Researcher: What stands out on this target, a DUF2442 domain-containing protein from bacteria, is a tryptophan on a helix, a broad aromatic surface that a binder could cover. The binder here is a nanobody. These are the two chains.

Target sequence: MSFMKRTRMKQARIVSVKPVAESGRLSIGWQDGTEDSVDIRDLLGRLKGLAPLRRAATFRRAKVGQWGWSVVWPGRRDIGAETLWRLAREQAGDIMPTQAFRQWRSTNGLTLDGAAQALGLSRRIVAYYDSGTRMIPKTVWLATMGYDSSRRKRAA
Starting nanobody sequence: EVQLVESGGGLVQPGGSLRLSCTASGMISGIVLMGWYRQAPGNQRELAATIFPYGYIRYADSVKGRFTISRDKNTVYLQMNSLKPEDTAVYYCHLRVFGSDGSLASYWGQGTQVTVSS

Predicted starting complex, target first:
């Protein structure tokens, strides 16, 4: 306990992992006793260093990394606990997925600057959401829905 | 309260097709996703397909190319083609919403049986 960061005790610390190679999923037990089944196939397809994990034998060698901050595989391959936590939340619909934000922006014909203006945010922050660099807050998610509602009323 | 009405399950031969539908009714003020999960006997419930607003769609690898999810307002559909015995499961409609109080909530249907057998 004394060596743990307090900001991560609640959310991003892994105590168990079970790989399900047939579906590219990780069954993750968190420190707070909750569990998630996280689909990581998109990560494996996007990140070149993780491509070997597409093989079932390699995928099955997943284990909990040092102090539960990651899931690790042989060959110095890992995925951070906060990344897995975010994916779990996105896949459950608890937070807005990055792809949903991109598609909101595209559907509304908004540039990054246009989206910044629409949401009352800086372009830099919108770029972070659009790239997946930062988790999208609930307030931003609600704002995208509010923006859409305002446009539908004018169009009707 | 929110209610989910599922239909479209049944018995079909391998290679056949079924179309599931699920309609959400009640006090709904912001759908953040709709989807289908499935559970075969002895297994954990697993994703089959989900659809987010604006057309972001996720499929299980095992159904990709054979299943198509779509949504019309509060109704979600799953077109299941080229069905295999491995697709035999209870299929559950899933709805994730912002409630009228602004909280996130999940609702699940009672499930509809899909059986693929000769």
């Amino acid at each position: 306990m004394s060596f743990m960061k307090r900001t991560r005790m609640k959310q991003a610390r892994i105590v168990s992992v079970k790989p399900v190679a047939e579906s590219g999923r990780l069954s993750i037990g968190w420190q707070d006793g909750t569990e998630d089944s996280v689909d990581i196939r998109d990560l494996l397809g996007r990140l070149k260093g993780l491509a070997p994990l597409r093989r079932a034998a390699t995928f099955r060698r997943a284990k909990v990394g040092q102090w539960g901050w990651s899931v690790v595989w042989p060959g110095r391959r890992d995925i951070g606990a906060e990344t897995l936590w975010r994916l779990a939340r996105e896949q459950a619909g608890d937070i807005m997925p990055t792809q949903a934000f991109r598609q909101w922006r595209s559907t509304n014909g908004l540039t990054l600057d246009g989206a910044a203006q629409a949401l009352g945010l800086s372009r830099r922050i919108v770029a972070y959401y659009d790239s997946g660099t930062r988790m999208i807050p609930k307030t931003v998610w609600l704002a995208t829905m509010g923006y859409d509602s305002s446009r539908r009323k004018r169009a009707a | 309260e929110v209610q989910l009405v599922e239909s479209g399950g049944g018995l079909v031969q391998p290679g056949g097709s079924l179309r599931l539908s699920c309609t959400a009714s009640g006090m709904i003020s912001g759908i953040v996703l709709m989807g289908w999960y499935r559970q075969a006997p002895g297994n954990q419930r697993e994703l089959a397909a989900t659809i987010f607003p604006y057309g972001y769609i996720r499929y299980a690898d095992s159904v990709k190319g054979r299943f198509t999810i779509s949504r019309d307002k509060n109704t979600v559909y799953l077109q299941m083609n080229s069905l295999k015995p491995e697709d035999t499961a209870v299929y559950y409609c899933h709805l994730r919403v912002f409630g009228s109080d602004g909280s996130l909530a999940s609702y699940w249907g009672q499930g509809t049986q899909v059986t693929v057998s000769s």

How does the starting design meet that tryptophan?

Modeller: It is Trp141, and the binder's Val32 in CDR1 and Phe98 in CDR3 both rest on it. Phe98 also covers the target's Lys138, Leu142 and Met145. Further along, the binder's Tyr54 in CDR2 lies against the target's Gln103, Trp104, Thr107 and Asp148, while its Arg96 in CDR3 pairs with the target's Asp94. Residues are numbered straight along each chain, not by an antibody scheme. The structures and binding outcomes in this conversation are all computed, not measured.

Researcher: Start with two substitutions together, L33I in CDR1 and G55A in CDR2. What happens to binding?

Modeller: Binding probably deteriorates, and by a large margin. In the parent sequence, Leu33 only grazes the target's Ala92 and Gly93, and Gly55 only grazes Gln103. The variant can't be placed reliably on the target, so there are no new contacts to read. Both changes are small and nonpolar, so chemistry alone doesn't explain the size of the drop, or which substitution causes it. The parent sequence stays.

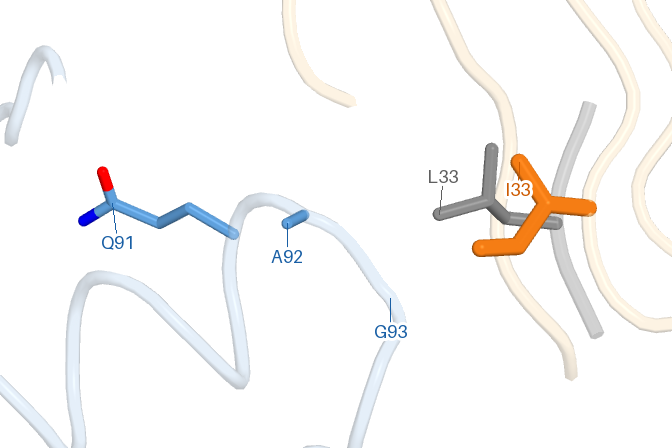
L33I in the binder, with the old side chain in gray, the new one in orange and the target's Gln91, Ala92 and Gly93 in blue. The close-ups each come from a single predicted structure, whose polar contacts are dashed; the description keeps to bonds found in a majority of the models.

Researcher: Next, F52Y and I57E, both in CDR2. Does binding to the target drop?

Modeller: Yes, it is predicted to drop. Phe52 rests on the target's Pro97, whereas Ile57 has no lasting contact. Again the model gives no dependable placement. Tyr52 adds a polar hydroxyl and Glu57 adds a negative charge; either might be unwelcome, and the pair can't be separated. The parent sequence is unchanged.

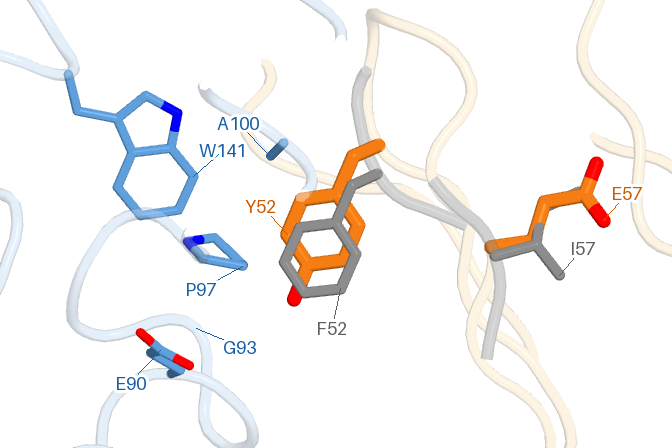
F52Y in the binder, near the target's Glu90, Gly93, Pro97, Ala100 and Trp141.

Researcher: If we swap in Y56I, a single CDR2 substitution, does the binder hold on any differently?

Modeller: Not really; the prediction is about the same as before. Tyr56 lies against the target's Pro97, Gln99 and Ala100, and its backbone hydrogen-bonds to Gln103. Ile56 keeps Gln99 and Ala100 but loses the rest. Elsewhere, Tyr54 no longer rests on Asp148, and Tyr59 loses its backbone hydrogen bond to Arg41. Perhaps the nonpolar contact that Ile56 retains is enough here. With no gain, the substitution isn't carried forward.

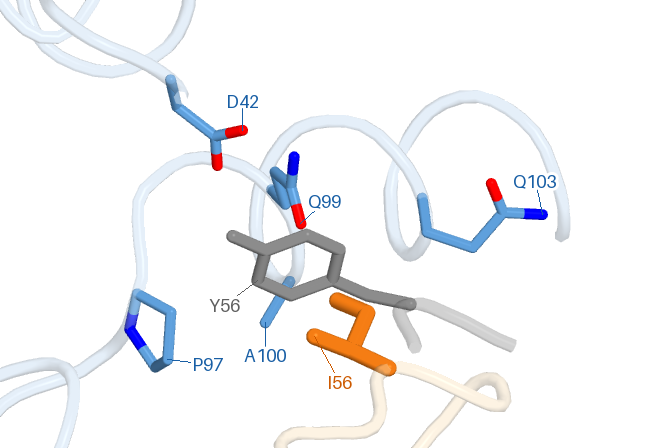
Y56I in the binder, near the target's Asp42, Pro97, Gln99, Ala100 and Gln103.

Researcher: Now R96M in CDR3. Stronger or weaker binder?

Modeller: Much weaker, by prediction. Arg96 makes a salt bridge with the target's Asp94, hydrogen-bonds to the backbone of Ala92 and lies against Gly93. The variant has no reliable placement. Methionine is uncharged and can't pair with Asp94, which is the likely reason. Arg96 stays.

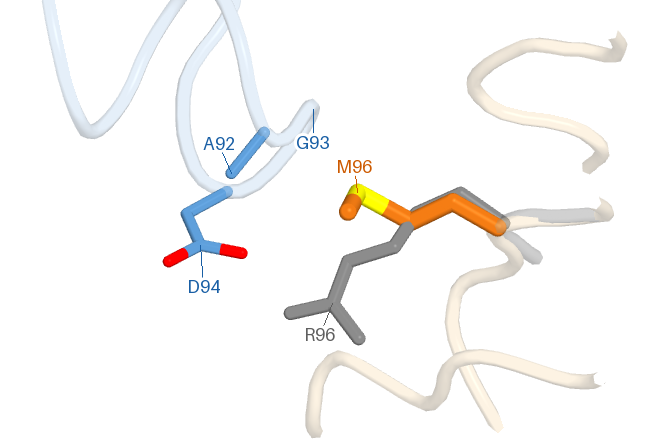
R96M in the binder, laid onto the earlier design's pose, near the target's Ala92, Gly93 and Asp94.

Researcher: Would G55K with R58Q, both in CDR2, hurt how the binder sticks?

Modeller: No, there is likely no real effect. Arg58 forms salt bridges with the target's Asp39 and Asp42 and lies over Gln91; Gln58 merely brushes Gln91. Lys55 finds no lasting partner, and the binder's Asp61 no longer rests on Arg41. The salt bridges at 58 may be worth little, though Lys55 could be masking a cost. Neither substitution is kept.

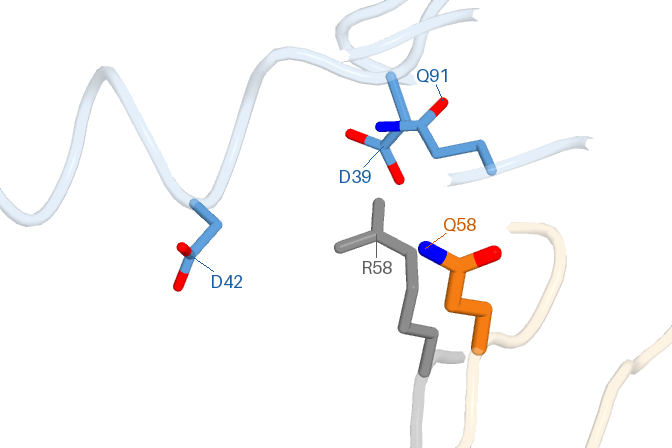
R58Q in the binder, near the target's Asp39, Asp42 and Gln91.

Researcher: And R58L alone, at that same position?

Modeller: Binding probably improves. Leu58 still covers the target's Gln91 but gives up both salt bridges. Tyr59's backbone hydrogen bond to Arg41 and Asp61's contact with Arg41 also go. A nonpolar side chain may suit this spot because it avoids the cost of stripping water from a charge. R58L joins the parent sequence.

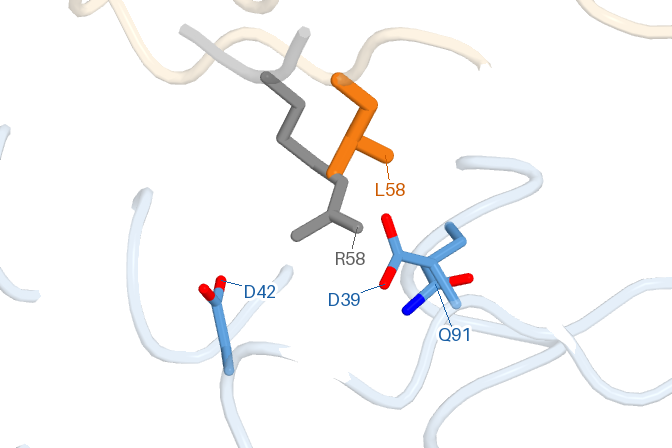
R58L in the binder, near the target's Asp39, Asp42 and Gln91.

Researcher: On that new parent, take G30R in CDR1 with V97L in CDR3. Does binding drop?

Modeller: No, it is predicted to climb. Gly30 only skims the target's Met145, while Arg30 lies firmly against it. Position 97 has no lasting target contact before or after. The larger side chain at 30 probably covers more of the target, but Leu97's share is unknown. Both substitutions are carried forward.

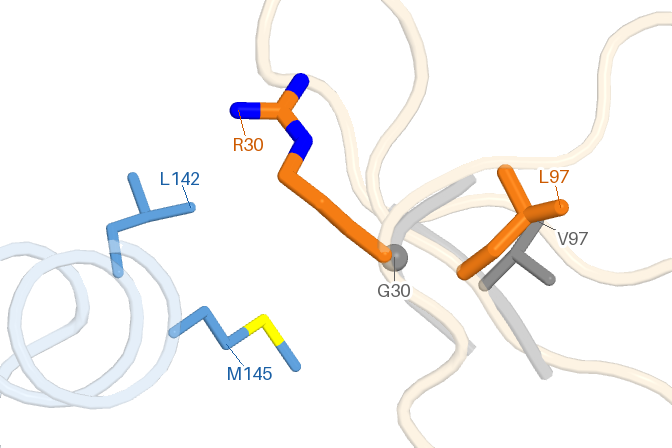
G30R and V97L in the binder, near the target's Leu142 and Met145.

Researcher: Then L33F in CDR1 with Y54N in CDR2. Does the binder hold on any differently?

Modeller: Yes, it is predicted to lose hold badly. Tyr54 covers the target's Gln103, Trp104, Thr107 and Asp148, with a hydrogen bond to Asp148. The variant can't be placed with confidence. Asparagine has no aromatic ring to set against Trp104, a plausible reason, but Phe33 could also be at fault. The parent sequence stands.

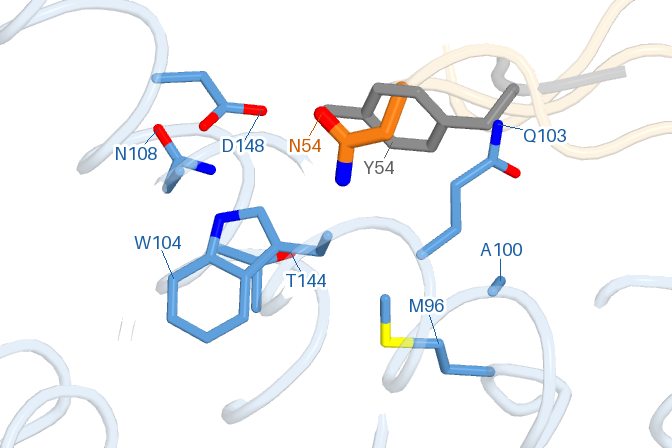
Y54N in the binder, near the target's Met96, Ala100, Gln103, Trp104, Asn108, Thr144 and Asp148.

Researcher: F52Y again, this time with Y59K, also in CDR2. Stronger or weaker?

Modeller: Weaker, by prediction. In this parent, Phe52 rests on the target's Gly93 and Pro97; Tyr52 meets Pro97, Ala100 and Trp141. Tyr59's backbone hydrogen bond to Arg25 disappears, and Lys59 finds no lasting partner. The whole binder shifts: its Glu46 gains a salt bridge with Arg25, while Gly102 loses a backbone hydrogen bond to Lys138. Contacts are both won and lost, so they don't explain the result. Neither substitution is kept.

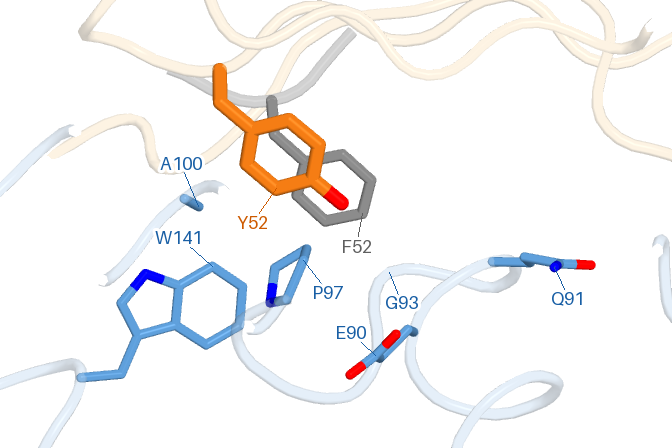
F52Y in the binder, near the target's Glu90, Gln91, Gly93, Pro97, Ala100 and Trp141.

Researcher: Would Y54R together with L58V hurt binding?

Modeller: Yes, it is predicted to hurt a great deal. There is no trustworthy placement, so the new contacts are unknown. Arginine brings charge but no aromatic ring, which may cost the cover over the target's Trp104. Val58 remains nonpolar but is smaller than Leu58, and its part can't be isolated. The parent sequence stays.

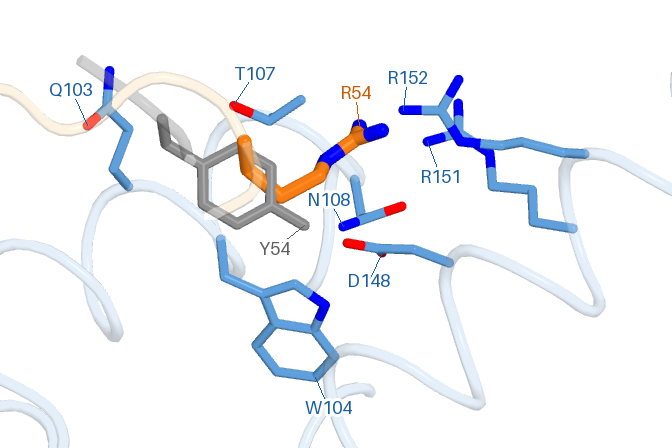
Y54R in the binder, near the target's Gln103, Trp104, Thr107, Asn108, Asp148, Arg151 and Arg152.

Researcher: What about Y54A by itself?

Modeller: Binding probably deteriorates sharply, and here only position 54 changes. Ala54 still touches the target's Gln103 and Trp104 and gains a backbone hydrogen bond to Thr107, but everything at Asp148 is lost. Elsewhere, the binder's Asp61 gains a salt bridge with Arg41, which evidently doesn't compensate in the prediction. The loss of a large aromatic side chain is the likely reason. Tyr54 stays.

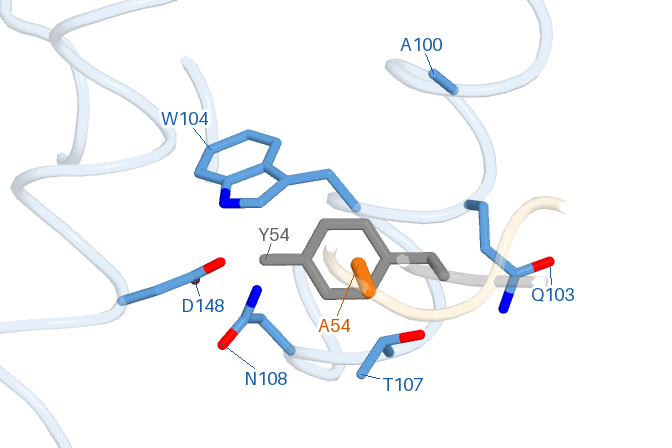
Y54A in the binder, near the target's Ala100, Gln103, Trp104, Thr107, Asn108 and Asp148.

Researcher: Now L58K in CDR2 with S103N in CDR3. Does binding drop?

Modeller: Yes, the predicted drop is large. Lys58 gains a salt bridge with the target's Asp39 but loses Leu58's cover over Gln91. Asn103 makes a hydrogen bond to Lys138, which Ser103 only grazes. So two polar contacts appear and the prediction still falls. A charge at 58 may cost more than its salt bridge returns, although Asn103 might contribute. Neither is carried forward.

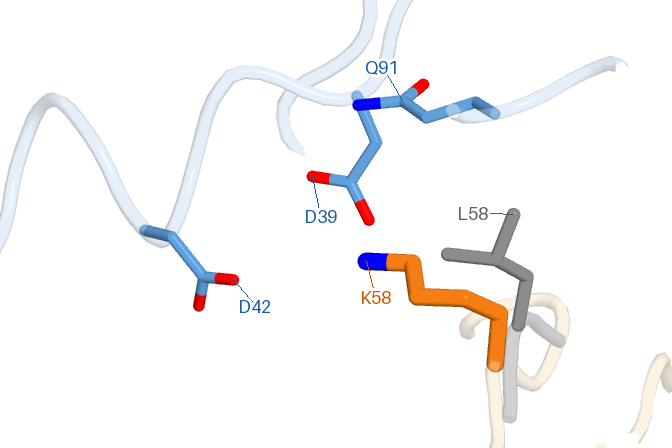
L58K in the binder, near the target's Asp39, Asp42 and Gln91.

Researcher: Try P53S in CDR2 with G99S in CDR3. Any different?

Modeller: Yes, the binder is predicted to hold on better. Pro53 has no lasting contact, while Ser53 hydrogen-bonds to the target's Trp141. Neighbouring Phe52 leaves Gly93 and spreads over Glu90, Gln91 and Trp141. Tyr54 gives up Thr107 and its hydrogen bond to Asp148. Serine's polar side chain can form a bond that proline's can't, a likely help. Ser99 touches nothing lasting, so its role is open. Both join the parent sequence.

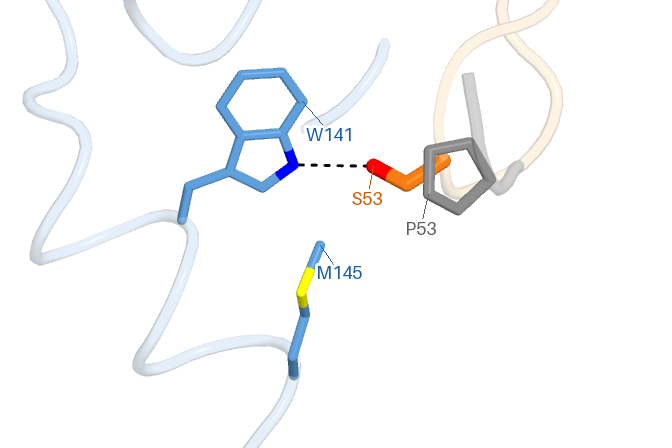
P53S in the binder, near the target's Trp141 and Met145.

Researcher: L33T alone: stronger or weaker?

Modeller: Much weaker, by prediction. Leu33 only skims the target's Ala92 and Gly93, and Thr33 loses even that. So slight a contact doesn't account for so large a drop. Threonine is smaller and more polar, which may disturb the binder itself, but the contacts can't show that. Leu33 stays.

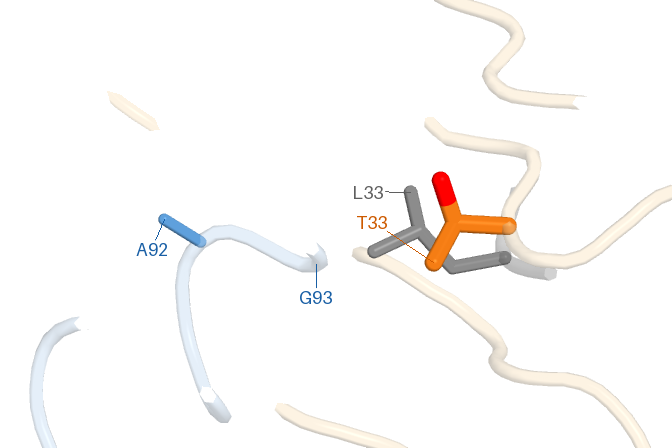
L33T in the binder, near the target's Ala92 and Gly93.

Researcher: Would V32G in CDR1 with F52Y in CDR2 hurt?

Modeller: Yes, it is predicted to hurt badly. Val32 lies against the target's Trp141 and Met145, and Gly32 only grazes them. Tyr52 gains a hydrogen bond to the backbone of Glu90 and keeps Pro97 and Trp141, but leaves Gln91. Leu58 also loses Gln91, and Asp61 swaps its salt bridge with Arg41 for an unfavourable closeness to Asp42. Glycine has no side chain to cover the tryptophan, a probable part of the cause; Tyr52's share is unclear. The parent sequence is unchanged.

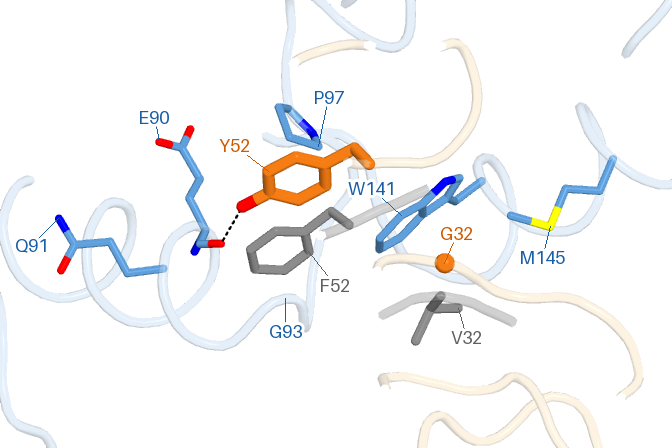
F52Y and V32G in the binder, near the target's Glu90, Gln91, Gly93, Pro97, Trp141 and Met145.

Researcher: Back in CDR3, what does R96Y with G102E do?

Modeller: Binding probably deteriorates, again by a wide margin. In this parent, Arg96 pairs with the target's Asp94 and hydrogen-bonds to the backbone of Gly93. Gly102 just reaches Lys138. The variant has no dependable placement. Tyrosine, like methionine, lacks the positive charge that Asp94 can pair with, though Glu102 may also matter. Neither is kept.

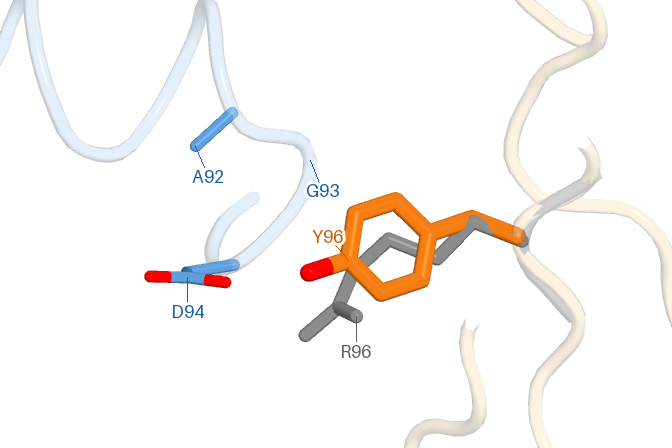
R96Y in the binder, laid onto the earlier design's pose, near the target's Ala92, Gly93 and Asp94.

Researcher: And S53W alone in CDR2: does binding drop?

Modeller: Yes, the prediction falls a long way. Trp53 loses the hydrogen bond to the target's Trp141 and merely brushes Asp148 and Arg152. Phe52 leaves Glu90 and Gln91, and Arg30 leaves Leu142. New hydrogen bonds from Arg96 to the backbone of Ala92, and from Gly102's backbone to Lys138, don't rescue it. Tryptophan is probably too bulky here. Ser53 stays.

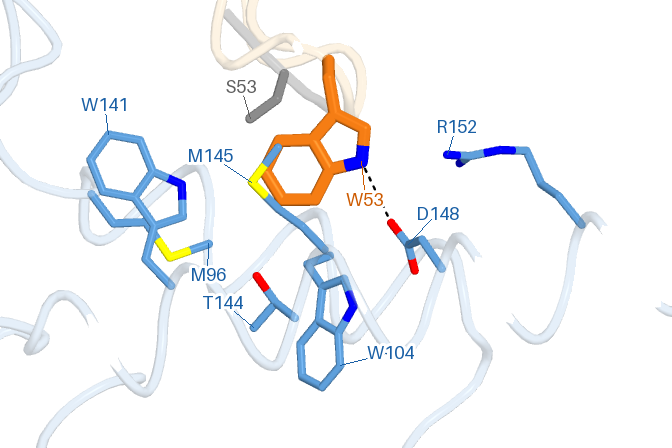
S53W in the binder, near the target's Met96, Trp104, Trp141, Thr144, Met145, Asp148 and Arg152.

Researcher: Which sequence is the overall best, then?

Modeller: The parent sequence as it now stands, carrying G30R, P53S, R58L, V97L and G99S. It is predicted to bind far better than the start, with moderate confidence in the modelled interface.

Final nanobody sequence: EVQLVESGGGLVQPGGSLRLSCTASGMISRIVLMGWYRQAPGNQRELAATIFSYGYILYADSVKGRFTISRDKNTVYLQMNSLKPEDTAVYYCHLRLFSSDGSLASYWGQGTQVTVSS

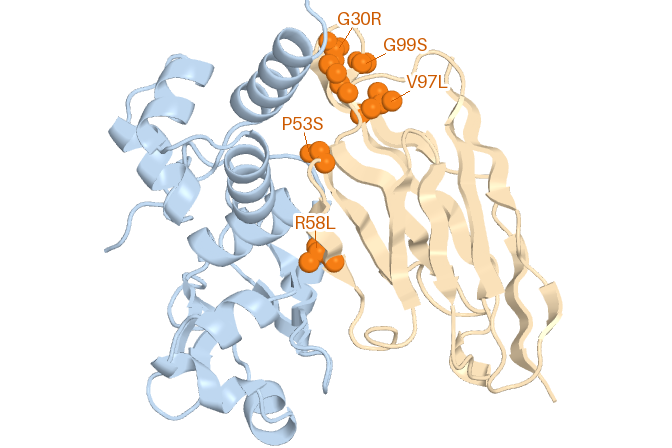
The whole final complex, with the target in pale blue, the binder in pale orange and the side chains that differ from the start as orange spheres.

Researcher: What does this target want from a binder?

Modeller: The predictions favor an aromatic and nonpolar surface with one well-placed positive charge. At 54 they favor tyrosine against the target's Trp104 and its neighbours: alanine alone falls far, and asparagine and arginine fall in pairs. At 96 they favor arginine facing Asp94; both uncharged replacements do much worse, methionine on its own. Val32 and Phe98 cover Trp141 and Met145. Losing Val32's side chain looks costly, though only in a pair, and Phe98 is untested. Phe52 seems better than tyrosine, which sits in three losing pairs but never alone.

Researcher: And the remaining positions, and what to avoid?

Modeller: At 58, favor nonpolar leucine over Gln91 and avoid chasing the nearby aspartates with a charge; the lysine evidence comes from a pair. At 53, favor small, polar serine and avoid tryptophan's bulk. Arg30 looks useful against Met145 and Leu142, though it arrived with Leu97. Keep Leu33, even though its contacts don't explain why it matters. Position 56 looks more forgiving, since isoleucine holds level. Above all, don't count polar contacts as gains in themselves: several variants here add them and are still predicted to bind worse.